Designing a nanobody against a Lacibacter heavy-metal-associated domain

A tyrosine projects from a helix at the centre of this site, with nonpolar and charged neighbours around it. It belongs to the target, a heavy-metal-associated domain-containing protein from Lacibacter, and the binder is a 124-residue nanobody. Every structure and every effect on binding described here is a computer prediction, not a measurement.

Target sequence: MIELFKTNVDDVSAKEYLIRLLEQFFPDCRITIDMHDCDKVLRLEGLNVQPETVKQLVREKGFHCNELH

Starting nanobody: QVQLQESGGGLVQAGDSLRLSCAASGRTSSIYVVGWFRQAPGKEREFVAGIILRNGSTHYADFVKGRFTISRDNVKNTVYLQMNSLKPEDTAVYYCAADTVDFLSTSERFFDYWGQGTQVTVSS

A model of the two together, with the target as the first chain:
């Protein structure tokens, strides 16, 4: 399963931090953020991705995070 | 929940040394990184030094230029900042900060836990 989110991640350090944070909660997922995309798309691929948990974790760090369809 | 307490600040002369301590209490096993930040009057808080507790890896702000050393004592749950060759420009409140993500950031927005700060004043 693949889940996609629009974010406003604003630098490479924030990208690396958020990926590490999400890896701690979803250790079996492949997680990427496309910094060249205007939507700064966060992608999680794996089993048991919980979109509401992803949004909560990212939003708690001060970033926008909304599901893409 | 984690609590951080800084100590070791004070008034010193230019060229002197100080060692700051950051003692952690509470759920300290959840802490992966510790950093030192400082804030001079009228300035934004800035990163000074950080350490990853898992492996001891460190990172320093450019202005440190080898004068400061961060270290840890995992038995005492304490992190130290050894500050040598102090300059008047180092005058600031020094804050200990900690986080639960195993990634050392230099941005204060990524540190969840903060101490109250300890004043360091360096006179010429």
């Amino acid at each position: 399963m693949i889940e996609l989110f629009k974010t406003n991640v604003d630098d490479v350090s924030a990208k690396e931090y958020l990926i590490r944070l999400l890896e701690q909660f979803f250790p079996d997922c492949r997680i990427t953020i496309d910094m060249h995309d205007c939507d700064k798309v966060l992608r999680l691929e794996g089993l048991n991705v919980q979109p509401e948990t992803v949004k909560q974790l990212v939003r708690e760090k001060g970033f926008h995070c909304n599901e893409l369809h | 929940q984690v609590q951080l307490q800084e100590s070791g600040g004070g008034l010193v002369q230019a060229g002197d040394s100080l060692r700051l301590s950051c003692a952690a209490s509470g759920r300290t096993s959840s802490i992966y990184v510790v950093g030192w930040f400082r804030q001079a009057p009228g300035k934004e808080r800035e990163f000074v030094a950080g350490i990853i507790l898992r492996n001891g890896s460190t990172h320093y702000a450019d202005f440190v230029k080898g004068r400061f050393t961060i270290s840890r004592d995992n038995v005492k749950n304490t992190v130290y900042l050894q500050m040598n060759s102090l300059k008047p420009e180092d005058t600031a409140v020094y804050y200990c900060a900690a986080d639960t993500v195993d990634f050392l950031s230099t941005s204060e927005r990524f540190f969840d836990y903060w101490g109250q700060g300890t004043q360091v004043t360096v006179s010429s």

Numbering runs sequentially along each chain, without an antibody scheme. The tyrosine is the target's Y17. S13, A14, E16, R20, L21, Q24 and K61 are also helical, while D10, D11 and F63 lie in loops. The nanobody meets them through its CDR3 loop, where the edits fall unless stated otherwise. Each variant is built on the best design so far and compared with it.

1. The binder's V101 rests against the target's Y17, R20 and L21, and its F103 against E16, Y17 and R20. What happens when V101T and F103Y put a hydroxyl at each position? Result: The variant underperforms by a wide margin in silico and has no reliable pose. Burying hydroxyls without partners may be costly, but either edit could be responsible.

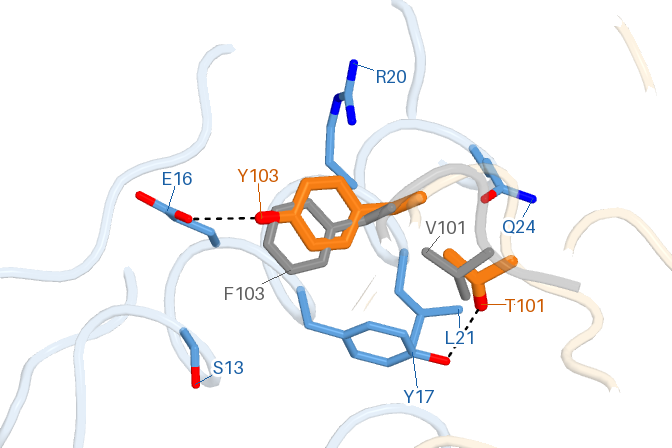
V101T and F103Y near the target's Y17, R20 and L21, with old side chains gray, new ones orange and target residues blue. In every panel, a dashed line is a polar contact in that particular model; the discussion ignores those that don't recur across predictions.

2. The binder's F110 lies against the target's A14, Y17 and F63. How does F110K fare alongside V101N, at the valine touching Y17, R20 and L21? Result: In silico it underperforms heavily, and the binder cannot be placed with confidence. An amide and a charge probably make poor substitutes for two hydrophobic contacts. Both edits are dropped.

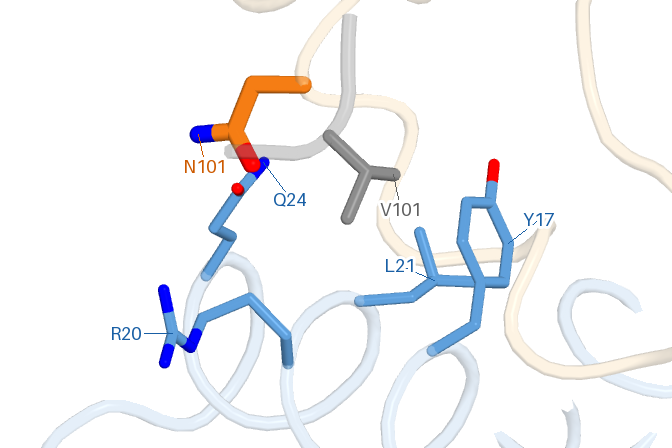
V101N, laid onto the earlier design's pose, near the target's Y17, R20, L21 and Q24.

3. Two binder rings, F103 and F110, flank the target's Y17. What if F103Y extends one while F110G removes the other? Result: This variant also underperforms severely in silico, with no trustworthy pose. Glycine would leave the target's A14 and F63 uncovered and could loosen the loop, though the tyrosine may share the blame.

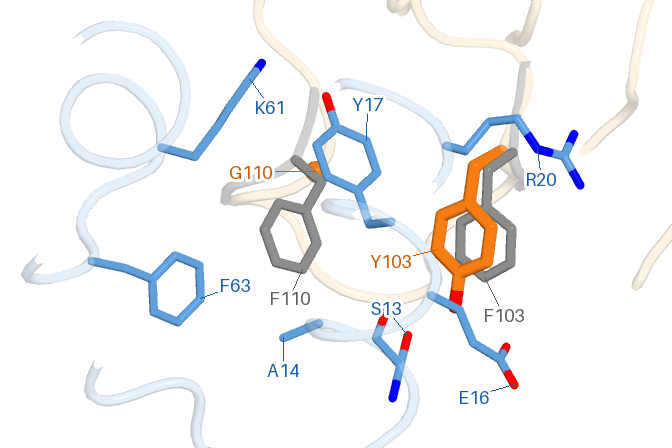
F103Y and F110G, laid onto the earlier design's pose, near the target's A14, Y17, R20 and F63.

4. The binder's R109 forms salt bridges with the target's D10 and D11 and touches F63, while its D112 pairs with K61. What do R109K and D112I do? Result: The pair underperforms in silico, so the starting design stays. Lysine only grazes F63, and isoleucine only grazes K61. Salt bridges vanish at both positions with nothing in their place, which probably explains the decline.

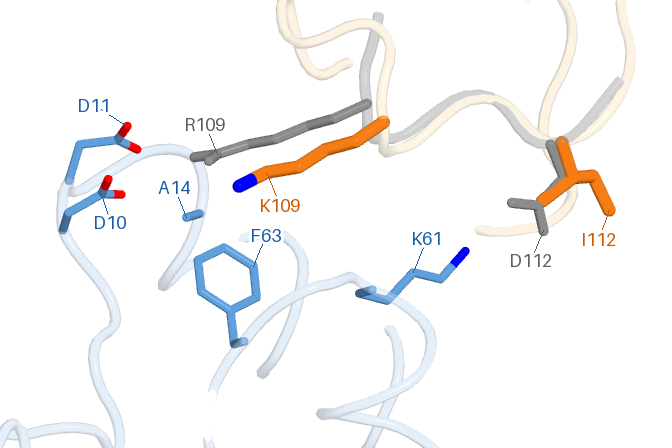
R109K and D112I near the target's D10, D11, K61 and F63.

5. The binder's F103 touches the target's E16, Y17 and R20, whereas its S105 hardly reaches S13. What comes of F103L with S105M? Result: The variant outperforms the start in silico, and both edits are carried forward. Leucine keeps E16 and Y17, and methionine settles against S13 and Y17. The added nonpolar cover on Y17 may outweigh two losses elsewhere, the binder's D102 backbone hydrogen bond to Q24 and its R109 salt bridge with D11. Neither edit can take the credit alone.

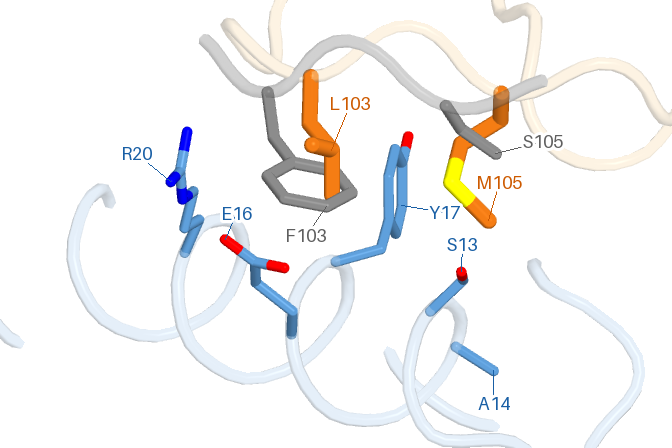
F103L and S105M near the target's S13, E16, Y17 and R20.

6. The binder's V101 still meets the target's Y17, R20 and L21, and R109 now leans on F63. How do V101L and R109Q compare? Result: Together they underperform in silico. Leucine additionally reaches Q24, glutamine lies against K61 instead of F63, and the binder's L103 picks up R20. However, the binder's T100 loses its backbone hydrogen bond to Q24, so the larger leucine may be displacing the loop.

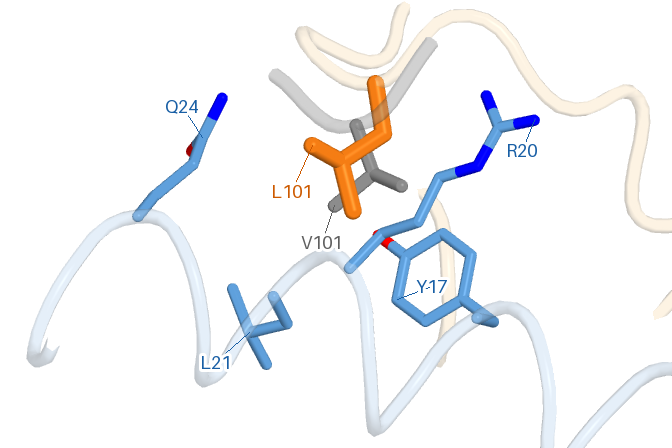
V101L near the target's Y17, R20, L21 and Q24.

7. With the binder's R109 against the target's F63, what does the single edit R109Y do? Result: It underperforms in silico and is set aside. Tyrosine leaves F63 and only brushes E60 and K61. The binder's F110 gains a backbone hydrogen bond to K61, which seems too little to replace what arginine supplied.

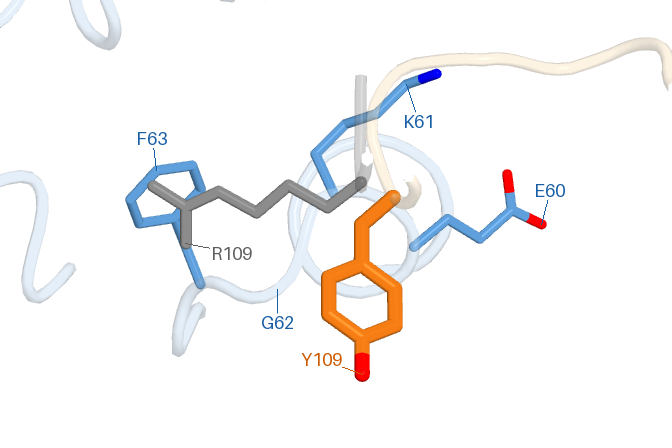
R109Y near the target's E60, K61, G62 and F63.

8. The binder's L103 covers the target's E16 and Y17, and R109 touches F63. What follows from L103S and R109M? Result: The variant underperforms by a long way in silico. Serine makes only glancing contact with Y17 and R20, methionine moves to K61, and the binder's F110 backbone bonds to K61. Stripping nonpolar cover from Y17 is a plausible cause, compounded by the departure from F63.

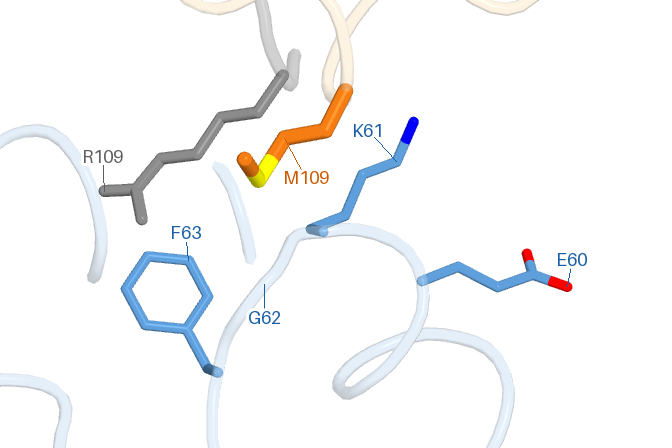
R109M near the target's E60, K61, G62 and F63.

9. Take the same two binder residues, L103 on the target's E16 and Y17 and R109 on F63. What about L103W with R109D? Result: In silico this pair underperforms drastically, and no dependable pose emerges. Tryptophan may crowd the helix, and aspartate may be repelled by the target's D10 and D11, but neither idea can be checked without a pose.

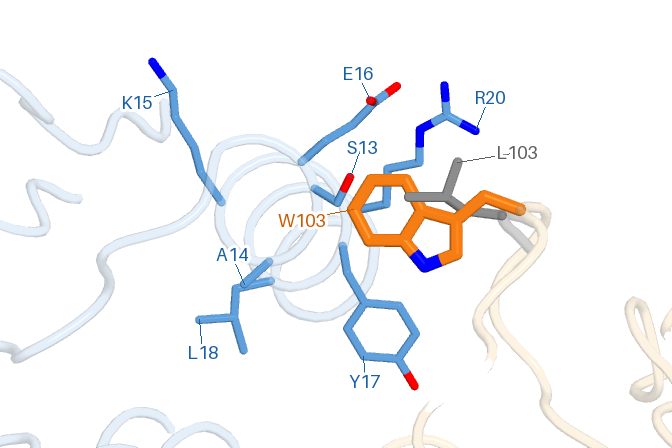
L103W, laid onto the earlier design's pose, near the target's S13, E16, Y17 and R20.

10. The binder's T100 bonds through its backbone to the target's Q24, and L103 touches E16 and Y17. How does T100L fare with L103F, which restores the original ring? Result: The variant underperforms in silico. The backbone bond survives, and phenylalanine spreads across S13, E16, Y17 and R20, but the binder's R109 loses F63. A broader contact in one place may cost the fit in another.

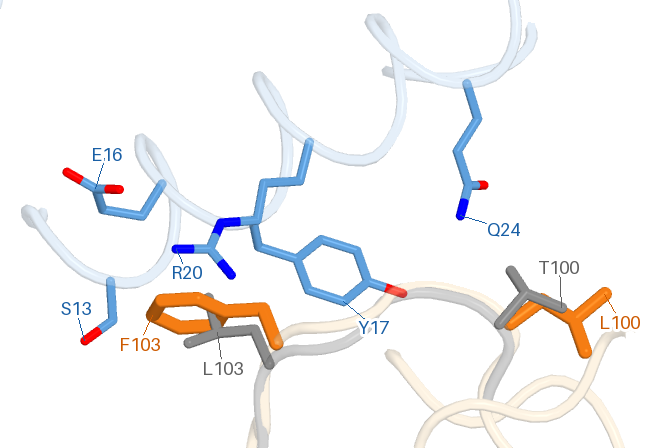
T100L and L103F near the target's S13, E16, Y17, R20 and Q24.

11. The binder's D112 forms a salt bridge with the target's K61. What is the effect of D112S alone? Result: Serine outperforms aspartate in silico and joins the best design so far. It holds K61 with a hydrogen bond, so a charge is not required here. A small neutral partner may cost less to pull out of water, while retaining a polar link that isoleucine could not make.

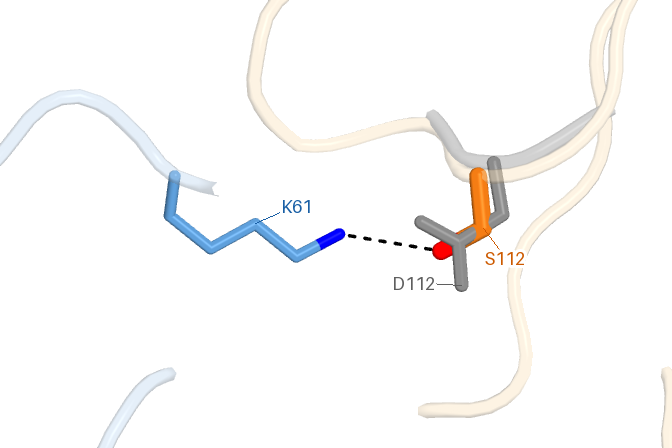
D112S beside the target's K61.

12. The binder's M105 lies along the target's S13 and Y17, and R109 against F63. What happens with M105N and R109E? Result: The variant underperforms sharply in silico. Asparagine just skims S13, glutamate finds no lasting partner, and the binder's F110 loses a backbone hydrogen bond to Y17. Uncovering Y17 and bringing an acid toward the target's acidic loop could both contribute.

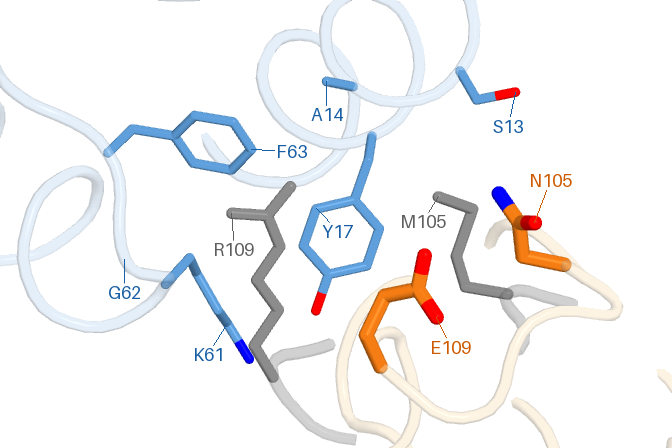
M105N and R109E near the target's S13, Y17, K61 and F63.

13. The binder's R109 still touches the target's F63, but S112 is now in place. How does R109Y fare in this setting? Result: Once more it underperforms in silico. Tyrosine lies against K61 and bonds to it through the backbone, and the binder's F110 also touches K61. Yet S112 loses its hydrogen bond to that lysine, suggesting that the new contacts displace a useful one.

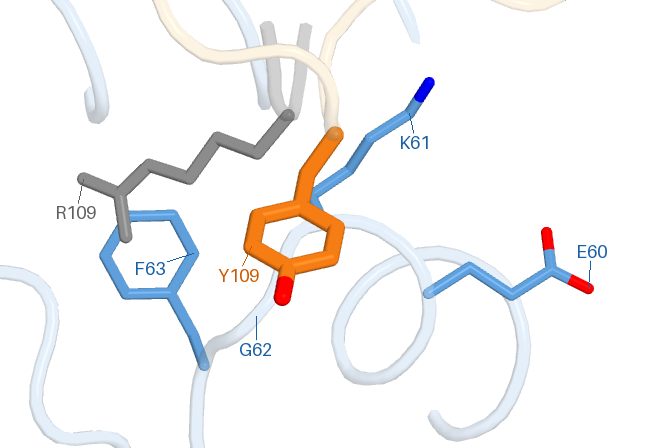
R109Y beside the target's E60, K61, G62 and F63.

14. The binder's S107 has no lasting target contact, while R109 rests on F63. What do S107R and R109Q do together? Result: They outperform the best design so far in silico, and both are kept. The new arginine forms salt bridges with the target's D10 and D11, and glutamine hydrogen-bonds to the backbone of K61. Position 107 appears to be a good place from which to reach the acidic loop. R109Q also appeared in the underperforming sixth variant, so its value may depend on its companions.

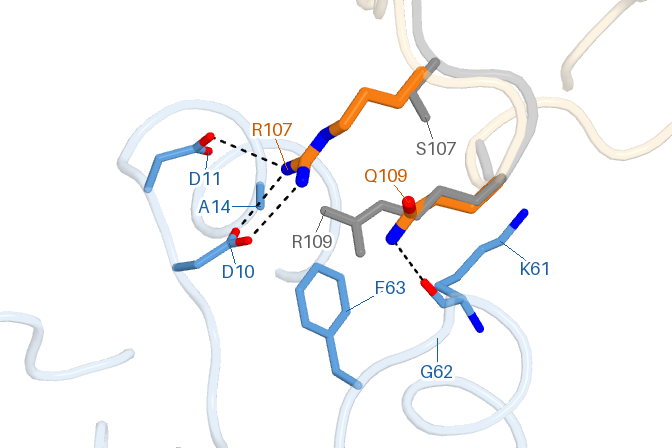
S107R and R109Q near the target's D10, D11, K61 and F63.

15. The binder's D102 makes a backbone hydrogen bond to the target's R20. How much does its side chain matter, as judged by D102A? Result: Alanine underperforms in silico, so aspartate stays. Contact with R20 becomes faint, and the binder's F110 loses its backbone bond to Y17. The side chain may help shape the loop, or its charge may favor the nearby arginine.

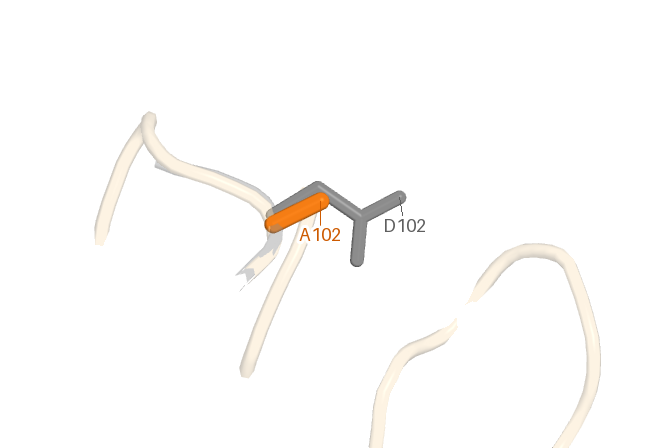
The binder's D102A, with no target residue close enough to draw.

16. In CDR2, the binder's I52 makes no steady contact with the target. What does I52L change? Result: The variant performs about the same in silico and is not adopted. Leucine also stays clear of the target, as suits a mild swap away from the interface.

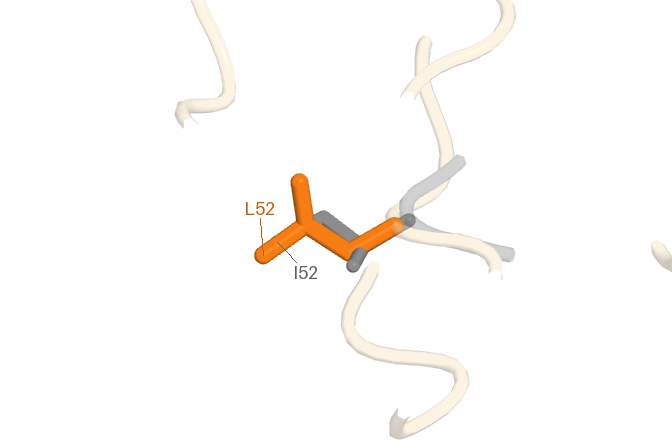
The binder's I52L, with no target residue near enough to show.

17. The binder's V34, in CDR1, likewise has no steady target contact. What happens when V34M accompanies I52L? Result: In silico the pair runs roughly level with the best design so far, and neither edit is kept. Neither new side chain engages the target, which probably explains the indifference.

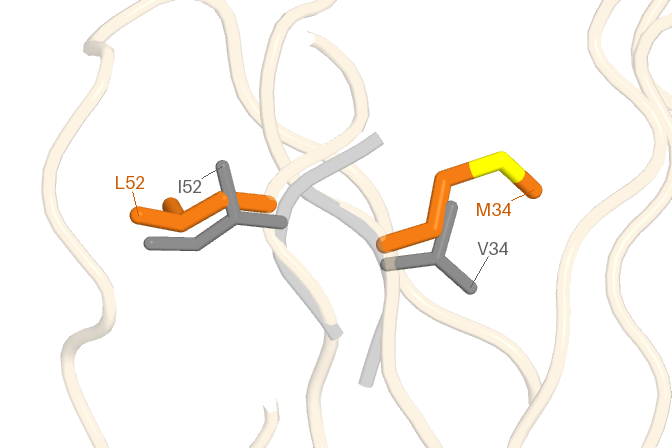
The binder's V34M and I52L, with no target residue within drawing range.

The overall best is the fourteenth variant, carrying F103L, S105M, S107R, R109Q and D112S. It far outperforms the start in silico, and its interface is predicted with confidence.

Final nanobody: QVQLQESGGGLVQAGDSLRLSCAASGRTSSIYVVGWFRQAPGKEREFVAGIILRNGSTHYADFVKGRFTISRDNVKNTVYLQMNSLKPEDTAVYYCAADTVDLLMTREQFFSYWGQGTQVTVSS

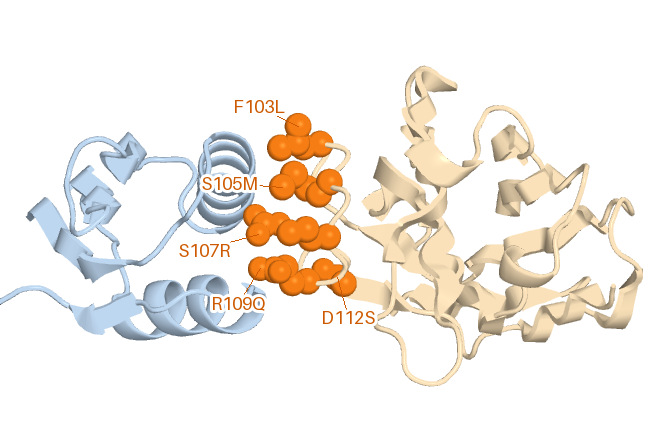
The final complex, with the target pale blue, the binder pale orange and side chains that differ from the start as orange spheres.

What does this target want from a binder? The predictions favor nonpolar side chains around its Y17: a compact valine at binder position 101, leucine at 103, methionine at 105 and phenylalanine at 110, which also covers the target's A14 and F63. These preferences rest on paired edits, so their individual weights are uncertain.

Around that core, the predictions favor matched polar partners. The binder's R107 meets the acidic D10 and D11, while Q109 and S112 hydrogen-bond to K61. Aspartate is preferred to alanine at 102. The binder's D99, never edited, holds both Y17 and K61, and the T100 backbone bonds to Q24.

The modelled outcomes argue against polar replacements around Y17, tryptophan at 103, glycine at 110, and tyrosine or an acid at 109, though of these only the tyrosine at 109 is tested alone. They also caution against judging an edit by the contacts it adds, since several variants gain one, lose another and are predicted to fare worse.